The target is NusB, a bacterial transcription antitermination protein, here from Pseudomonadota. The site is a patch of helices and adjoining loops, and the binder is a nanobody.

Target sequence: MAAPNIRRRTRQAAVQALYQWQMTQQPIDVICDQFRLRVSAKKIDHDFFGELLLGVSSDIEAIDALLAPVTDRPITELDPVERAILRLAVFELRSQIQTPWRVVIDEAVNLALVFGAEQSHRFVNGVLDKLARKTRPDVEGDSGSTLAPATKSAPPAK

Starting nanobody: EVQLVESGGGVVQPGGSLRLSCAASGFTVSKSAMSWVRQAPGKGPEWVSSIFRLGDYELYADSVKGRFTISRDNSKNTLYLQMNSLRPEDTALYYCARDGAGSSSRGFSVSSQGTLVTVSS

Co-folded model of the target and the binder:
């Protein structure tokens, strides 16, 4: 696992890359390659960066479905910065099982402090806290630090 | 009250240059992600460029990369777009917008009347 400063900078680069992805028609792998050429592997973890970008892009429909009930408007109407931060955080909650959900939310709040407007961190915190409450209502000691996919009912029979 | 006022548009020949300005009041430009968006006649809005809150990264649409430069002057609370090597397809109404304003935004937080750029021979 990369050092905490490197992982934080990697998330910052991921927000910028996801913002670019949202605003352009560029394929995510092209954007990933552009950032890897621009940003030194001494400053960010290139493997973690790729994991974040490819993970969000390939799971985008499920990520947006989880966000839709906990935002006050459609995902496409959110500020692009906040949308990128929220999409990244939901991906991490679902896939980074070794990272406690509180840590994921704290990092998302930090991203909002870095990139967003003065109130963006409050908005991001509120959305993600509401998401956590809807899927894991105050169960301490739950083995799942990872947010489960949004389904309204019991998993379908196998 | 938040206001954005664009200026610097005009009529220019292909290959020419213009510098657009966006004077902001009611908020601090350096504490927000800021964008330029353009709307050509009869078309929907097209994102052009963004600069993030800390100013360590600028993004450009492929159609303008290498020709346009986004910047800001924090002492004047003003966002700029330097447009070089202008082409007829750059003809549009150009707006600046505040990004990342939080809980009430619709894609971009605040837009304005814009400034018209016409590139024709």
């Amino acid at each position: 696992m990369a050092a905490p400063n490197i992982r934080r900078r990697t998330r910052q680069a991921a927000v910028q890359a996801l913002y670019q992805w949202q605003m352009t028609q560029q394929p995510i792998d092209v954007i990933c390659d552009q950032f890897r050429l621009r940003v030194s592997a001494k400053k960010i973890d290139h493997d973690f960066f790729g994991e974040l970008l490819l993970g969000v892009s390939s799971d985008i429909e499920a990520i947006d479905a989880l966000l839709a009930p906990v935002t006050d408007r459609p995902i496409t109407e959110l500020d692009p910065v906040e949308r990128a931060i929220l999409r990244l955080a939901v991906f991490e909650l679902r896939s980074q099982i070794q990272t406690p959900w509180r840590v994921v939310i704290d990092e998302a709040v930090n991203l909002a402090l870095v990139f967003g407007a003065e109130q963006s961190h409050r908005f991001v915190n509120g959305v993600l806290d509401k998401l956590a409450r809807k899927t894991r209502p105050d169960v301490e000691g739950d083995s799942g630090s990872t947010l489960a996919p949004a389904t309204k009912s019991a998993p379908p029979a196998k | 009250e938040v206001q954005l006022v664009e200026s610097g548009g005009g009529v220019v020949q292909p290959g020419g240059s213009l510098r657009l300005s966006c004077a902001a009041s009611g908020f601090t430009v350096s504490k927000s992600a800021m964008s330029w968006v353009r709307q050509a006649p009869g078309k929907g809005p097209e994102w052009v460029s963004s600069i993030f809150r800390l100013g360590d990264y600028e993004l450009y649409a492929d159609s303008v990369k290498g020709r346009f430069t986004i910047s800001r002057d924090n002492s004047k609370n003003t966002l700029y777009l330097q447009m070089n090597s202008l082409r007829p397809e750059d003809t549009a109404l150009y707006y600046c917008a505040r990004d990342g304003a939080g809980s009430s935004s619709r894609g971009f937080s605040v837009s304005s009347q814009g400034t018209l750029v016409t590139v024709s021979s």

Numbering runs sequentially along each chain, with no antibody scheme. Every structure and binding outcome here is computed, and nothing has been measured.

On NusB, the helices present Gln16, Tyr19, Met23, Phe35, Pro80, Val81, Val114 and Phe115, among others, while loops supply Arg73, Asp79 and Gly116 through Glu118. Each variant is compared with the parent sequence, meaning the best design so far.

The first variant combines p.Leu59Asn and p.Gly100Asn. In the parent, Leu59 rests against target Tyr19 and Gln20, and Gly100 shares a backbone hydrogen bond with target Ala117. For this pair, the model expects binding to fall sharply. No reliable complex emerges. Lost hydrophobic contact at 59 or crowding at 100 could each be responsible.

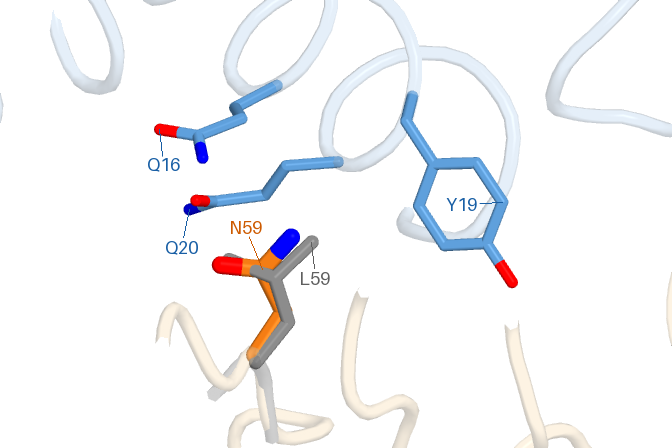
The p.Leu59Asn replacement is overlaid on the parent pose near target Gln16, Tyr19 and Gln20, with the old side chain gray, the new one orange and target residues blue. Here and below, any dashes link polar atoms that lie close in one sampled model; only those that persist from model to model count as bonds in the text.

Next come p.Arg53Met and p.Tyr57Arg. Arg53 hydrogen-bonds to the backbone of target Leu113 and lies against Val114 and Phe115, while Tyr57 touches target Gln16, Phe35 and Arg38. The predicted binding outlook is strongly negative, and the nanobody's placement becomes uncertain. An arginine near target Arg38 may be repelled, though its effect cannot be separated from the methionine's.

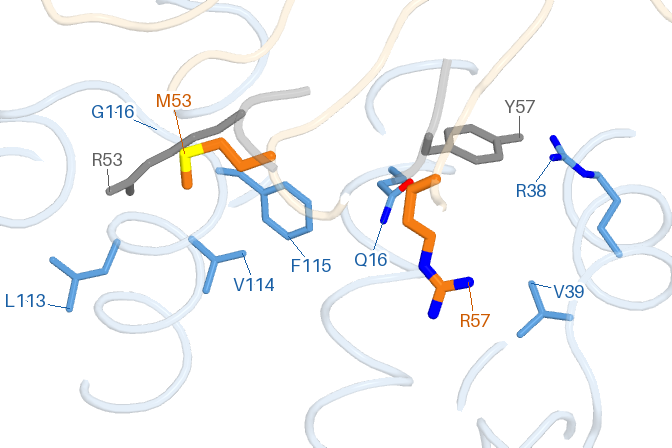
Replacements p.Tyr57Arg and p.Arg53Met appear with target Gln16, Arg38 and Leu113 through Gly116.

Another variant pairs p.Phe52Leu with p.Asp99Trp. Phe52 sits against target Gln16, Tyr19 and Phe115. Asp99 hydrogen-bonds to target Tyr19 and touches Pro80, close to the similarly charged Asp79. With these replacements, predicted binding weakens greatly, leaving no trustworthy pose. Any relief of charge repulsion seems outweighed by the loss of a ring, the loss of a hydrogen bond or the added bulk.

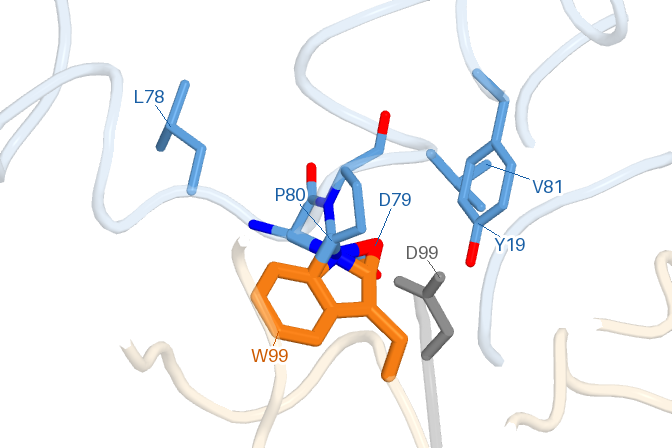
Here p.Asp99Trp is shown with target Tyr19 and Leu78 through Val81.

On its own, p.Phe52Thr puts a small polar side chain in place of the ring that meets target Gln16, Tyr19 and Phe115. The model expects binding to drop steeply and cannot settle on a complex. Threonine probably covers too little of this largely aromatic surface.

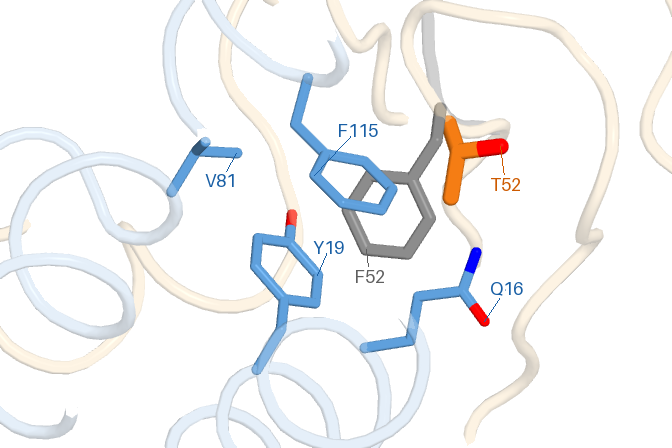
The p.Phe52Thr replacement is overlaid on the parent pose among target Gln16, Tyr19, Val81 and Phe115.

With p.Arg53Phe, a ring replaces the arginine that bonds to the target's Leu113 backbone and leans on Val114 and Phe115. The computed outlook for binding is neutral, and the parent sequence stays. Phe53 keeps the packing without the hydrogen bond. Elsewhere, binder Arg98 gains a salt bridge to target Glu118, while some contacts disappear, including binder Leu54 against target Val114. The hydrogen bond appears dispensable, or its loss is offset.

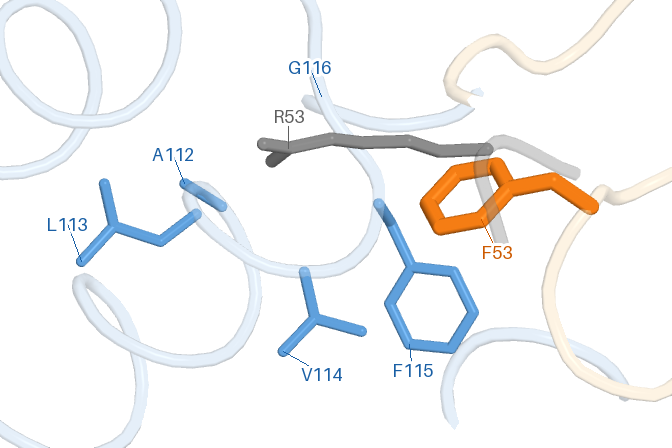
This view shows p.Arg53Phe beside target Ala112 through Gly116.

The replacement p.Phe52Tyr adds just a hydroxyl to the ring facing target Gln16, Tyr19 and Phe115. With it, modelled binding weakens severely, and no dependable pose remains. Aromatic character alone is apparently insufficient: the hydroxyl may lack room, or be buried without a partner.

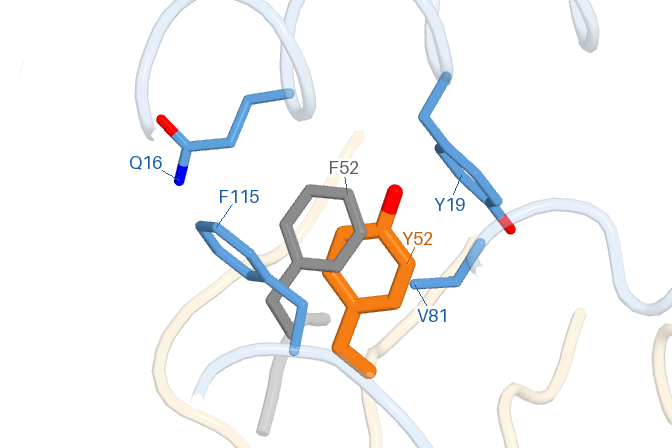
Target Gln16, Tyr19, Val81 and Phe115 are drawn around p.Phe52Tyr.

Now take p.Leu59Gln with p.Asp99Phe. Both original residues contact target Tyr19, the leucine by packing and the aspartate also by a hydrogen bond. The model expects binding to fall, and offers no convincing arrangement of the two proteins. Disturbing both partners of that tyrosine is a plausible cause.

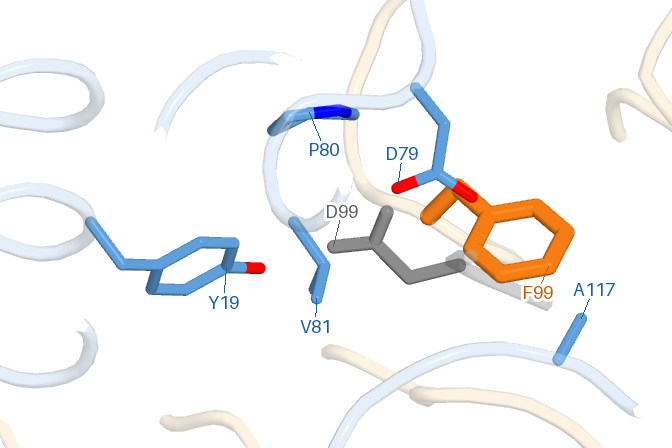
The p.Asp99Phe replacement appears with target Tyr19, Asp79, Pro80, Val81 and Ala117.

The next variant joins p.Arg53Phe to p.Gly100Lys, changing residues that contact target Leu113 through Phe115 and target Ala117, respectively. The predicted binding outlook is very poor, with no reliable pose. Since Phe53 alone is neutral, lysine is the likely cause. The binder loop may need glycine's small size or backbone freedom.

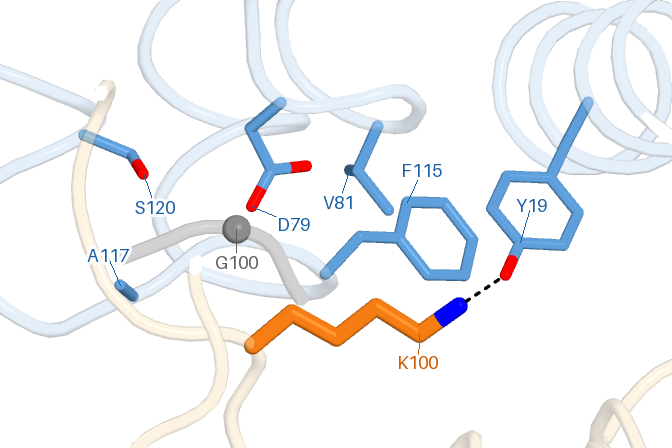
Here p.Gly100Lys is drawn with target Tyr19, Asp79, Val81, Phe115 and Ala117.

In p.Tyr57Phe with p.Gly102Ser, one position loses a hydroxyl and another gains one. Tyr57 touches target Gln16, Phe35 and Arg38, and the Gly102 backbone bonds to target Asp79. With this pair, predicted binding improves greatly, and both replacements enter the parent sequence.

Phe57 keeps target Gln16 and Phe35 but leaves Arg38. Ser102 bonds through its backbone to target Arg73, Asp79 and Glu82, uses its hydroxyl to reach Glu82 and the Asp79 backbone, and touches Phe123. Binder Asp99 also gains a bond to the target's Val81 backbone, and binder Arg106 no longer sits near the like charge of target Arg73. The richer polar network is an attractive explanation, although neither replacement is tested alone.

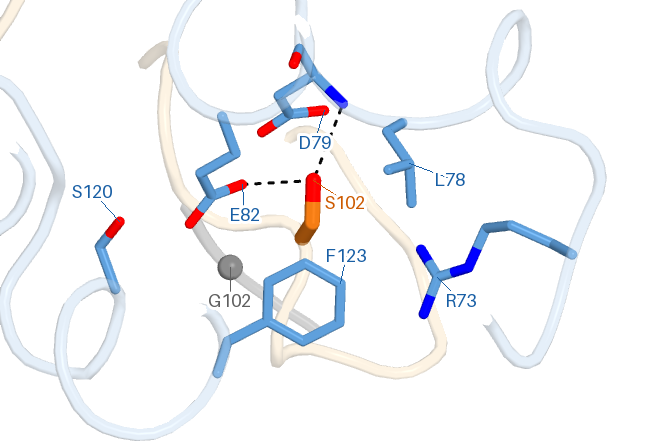
The p.Gly102Ser replacement is shown with target Arg73, Asp79, Glu82 and Phe123.

On that parent, p.Gly55Glu and p.Glu58Thr change two residues with no persistent target contact. The model expects binding to rise, and both are carried forward. Glu55 makes no steady contact and Thr58 only grazes target Gln16, but the nanobody shifts. Binder Lys31 gains a salt bridge to target Glu118, binder Trp47 reaches target Tyr19, and binder Phe52 leaves target Gln16. The replaced residues' own contacts do not explain the gain, which may be indirect.

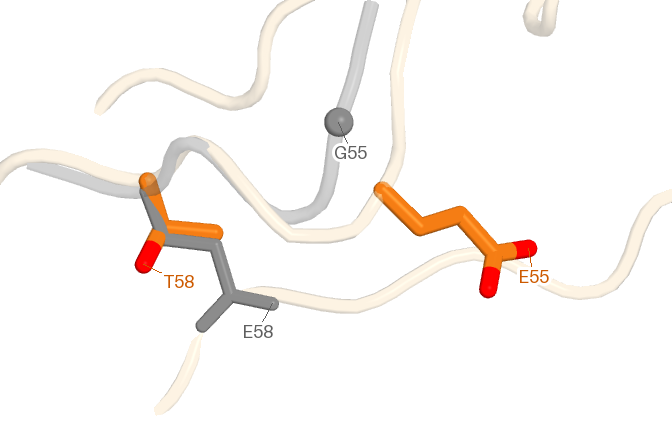
Replacements p.Glu58Thr and p.Gly55Glu are shown with the earlier binder overlaid on the new pose and no target residue near enough to draw.

Next are p.Phe52Asn and p.Phe57Ile. In the current parent, Phe52 meets target Tyr19, Val81 and Phe115, while Phe57 meets target Gln16, Val114 and Phe115. The computed binding outlook is strongly negative, and the docking is uncertain. Removing both rings probably strips much of the cover from target Phe115.

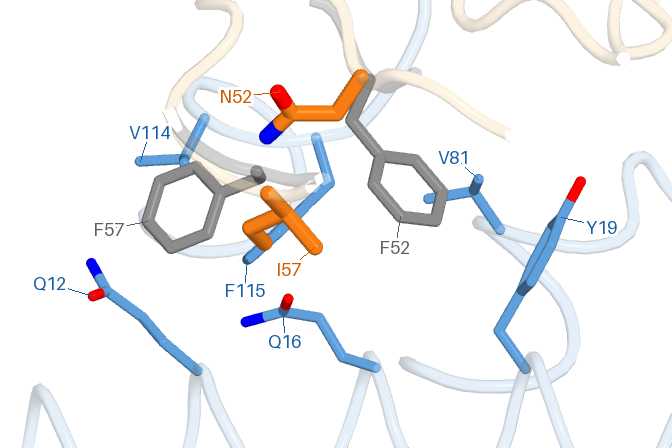
Replacements p.Phe57Ile and p.Phe52Asn are overlaid on the parent pose near target Gln16, Tyr19, Val81, Val114 and Phe115.

Another pairing is p.Ser50Phe with p.Phe57Val. Ser50 touches and hydrogen-bonds to target Tyr19, and Phe57 lies on target Gln16, Val114 and Phe115. With these, modelled binding weakens sharply, and no credible complex results. A ring at 50 could crowd the tyrosine, while valine at 57 could fall short of its partners.

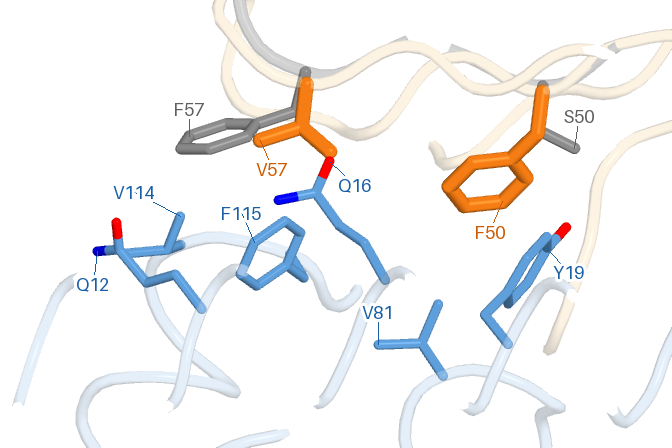
Replacements p.Phe57Val and p.Ser50Phe are overlaid on the parent pose with target Gln16, Tyr19, Val114 and Phe115.

The combination of p.Leu59Thr and p.Asp99Gly shortens two side chains. Leu59 now contacts target Gln16, Tyr19 and Phe35, and Asp99 still bonds to target Tyr19 and touches Pro80. The model expects a large fall in binding and cannot place the nanobody with confidence. Either change might loosen the hold on Tyr19.

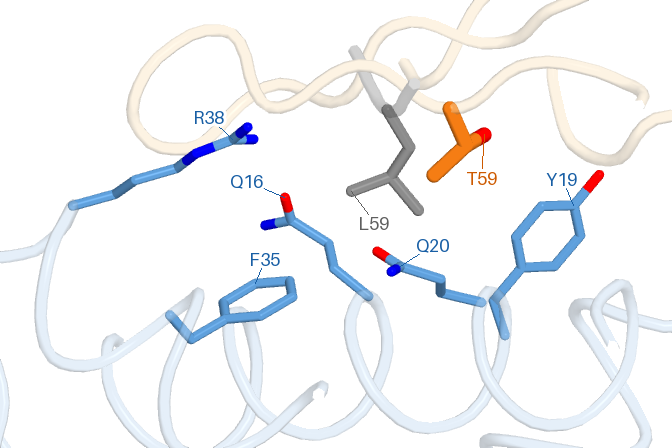
Here p.Leu59Thr appears with target Gln16, Tyr19, Gln20, Phe35 and Arg38.

With p.Phe52Val, a smaller hydrophobic group replaces the ring against target Tyr19, Val81 and Phe115. The predicted outlook for binding is much worse. Val52 still reaches target Tyr19 and Phe115 but loses Val81, and the pose moves. Binder Arg53 gains contacts, but the salt bridge from binder Lys31 goes, as does binder Trp47's contact with target Tyr19. Valine seems too small to support the parent arrangement.

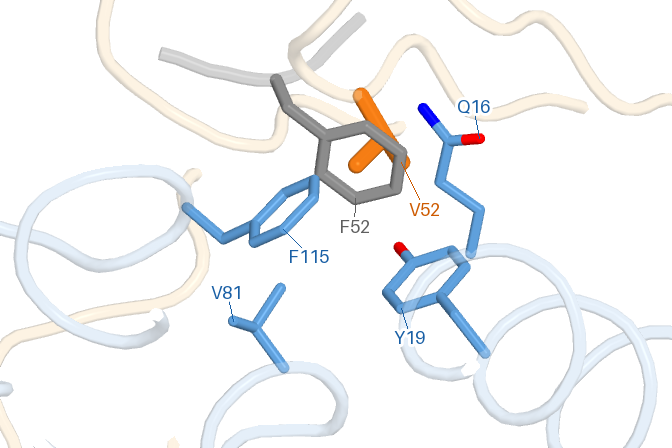
The p.Phe52Val replacement is drawn among target Gln16, Tyr19, Val81 and Phe115.

The pair p.Phe52Trp and p.Gly100Gln enlarges that same ring, along with a glycine that now only brushes target Leu78, Asp79 and Pro80. With both, predicted binding weakens greatly. Trp52 keeps the old partners and adds target Val15 and Gln16, while Gln100 makes only glancing contact with target Asp79 and Ala117. The pose shifts, costing binder Lys31 its salt bridge and binder Ser35 its bond to target Tyr19. Bulk at either position may displace the surrounding interface.

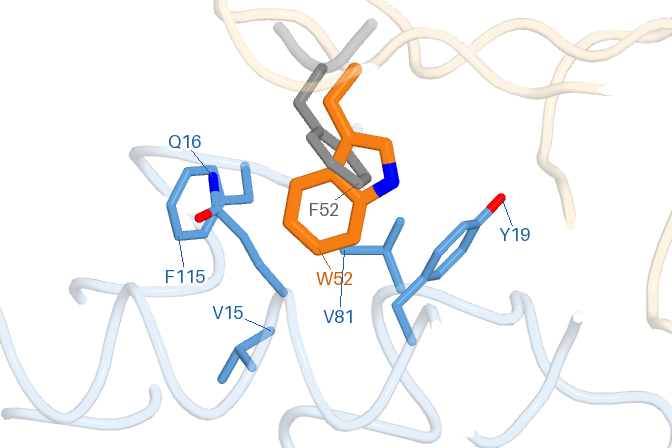
This view shows p.Phe52Trp with target Val15, Gln16, Tyr19, Val81 and Phe115.

Taken alone, p.Asp99Gly removes the side chain that bonds to target Tyr19 and rests on Pro80. The model expects binding to fall steeply. Gly99 scarcely reaches target Asp79 and Pro80, and the tyrosine contact is gone. That lost bond probably matters, though a floppier loop could contribute.

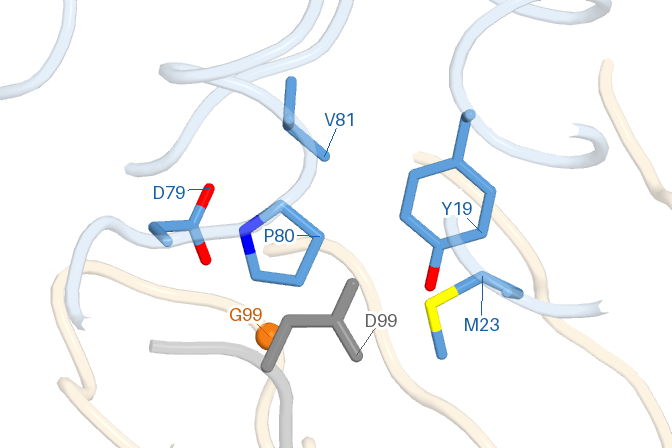
The p.Asp99Gly replacement appears with target Tyr19, Met23 and Asp79 through Val81.

The replacement p.Ser109Asp adds a negative charge at a position with no lasting target contact. The predicted binding outlook is positive, and the change is kept. Asp109 makes no steady contact either, and binder Arg53 loses hydrogen bonds to the backbones of target Leu113 and Gly116. The contacts do not account for this improvement.

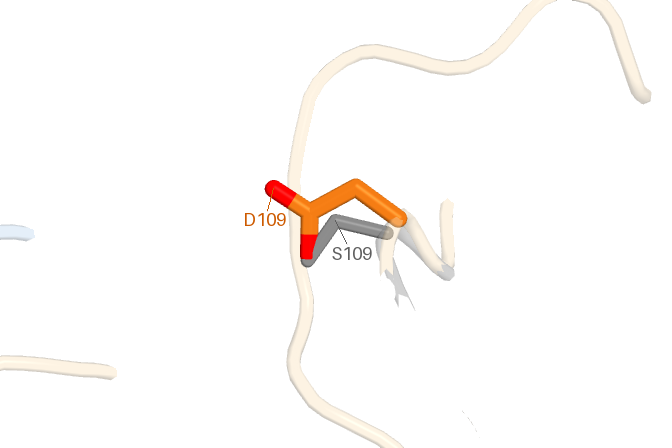
The p.Ser109Asp replacement is shown with no target residue close enough to draw.

The best design overall carries p.Gly55Glu, p.Tyr57Phe, p.Glu58Thr, p.Gly102Ser and p.Ser109Asp. It is predicted to bind far better than the start, with a confidently modelled interface.

Final sequence: EVQLVESGGGVVQPGGSLRLSCAASGFTVSKSAMSWVRQAPGKGPEWVSSIFRLEDFTLYADSVKGRFTISRDNSKNTLYLQMNSLRPEDTALYYCARDGASSSSRGFDVSSQGTLVTVSS

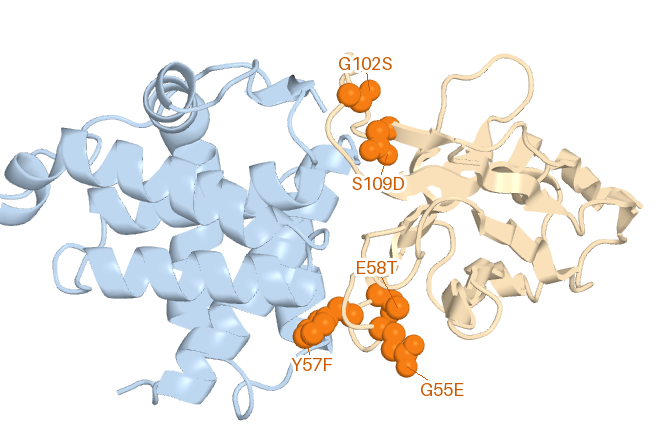
The whole final complex shows the target in pale blue and the binder in pale orange, with side chains that differ from the start as orange spheres.

For this target, the predictions favor a close fit around NusB Tyr19, with hydrogen bonds from binder Ser35, Ser50 and Asp99 and packing from binder Trp47, Phe52 and Leu59. The firmest evidence is for phenylalanine at 52, where threonine, valine and even tyrosine each fare much worse, and for aspartate at 99, despite its starting near target Asp79. Keeping a small polar residue at 50, leucine at 59 and glycine at 100 also looks prudent, though that rests on paired replacements.

Over target Val114 and Phe115, the favored design places hydrophobic Leu54 and Phe57, while binder position 53 tolerates either arginine or phenylalanine in the starting background. The edges are more polar: binder Lys31 pairs with target Glu118, and binder Ser102, favored together with Phe57, ends up in a backbone bond with target Glu77. The predictions also favor binder Glu55 with Thr58, and Asp109, for reasons direct contacts do not reveal. They argue against resizing the ring at 52, removing the partners of target Tyr19, or putting bulky side chains at binder positions 99 and 100.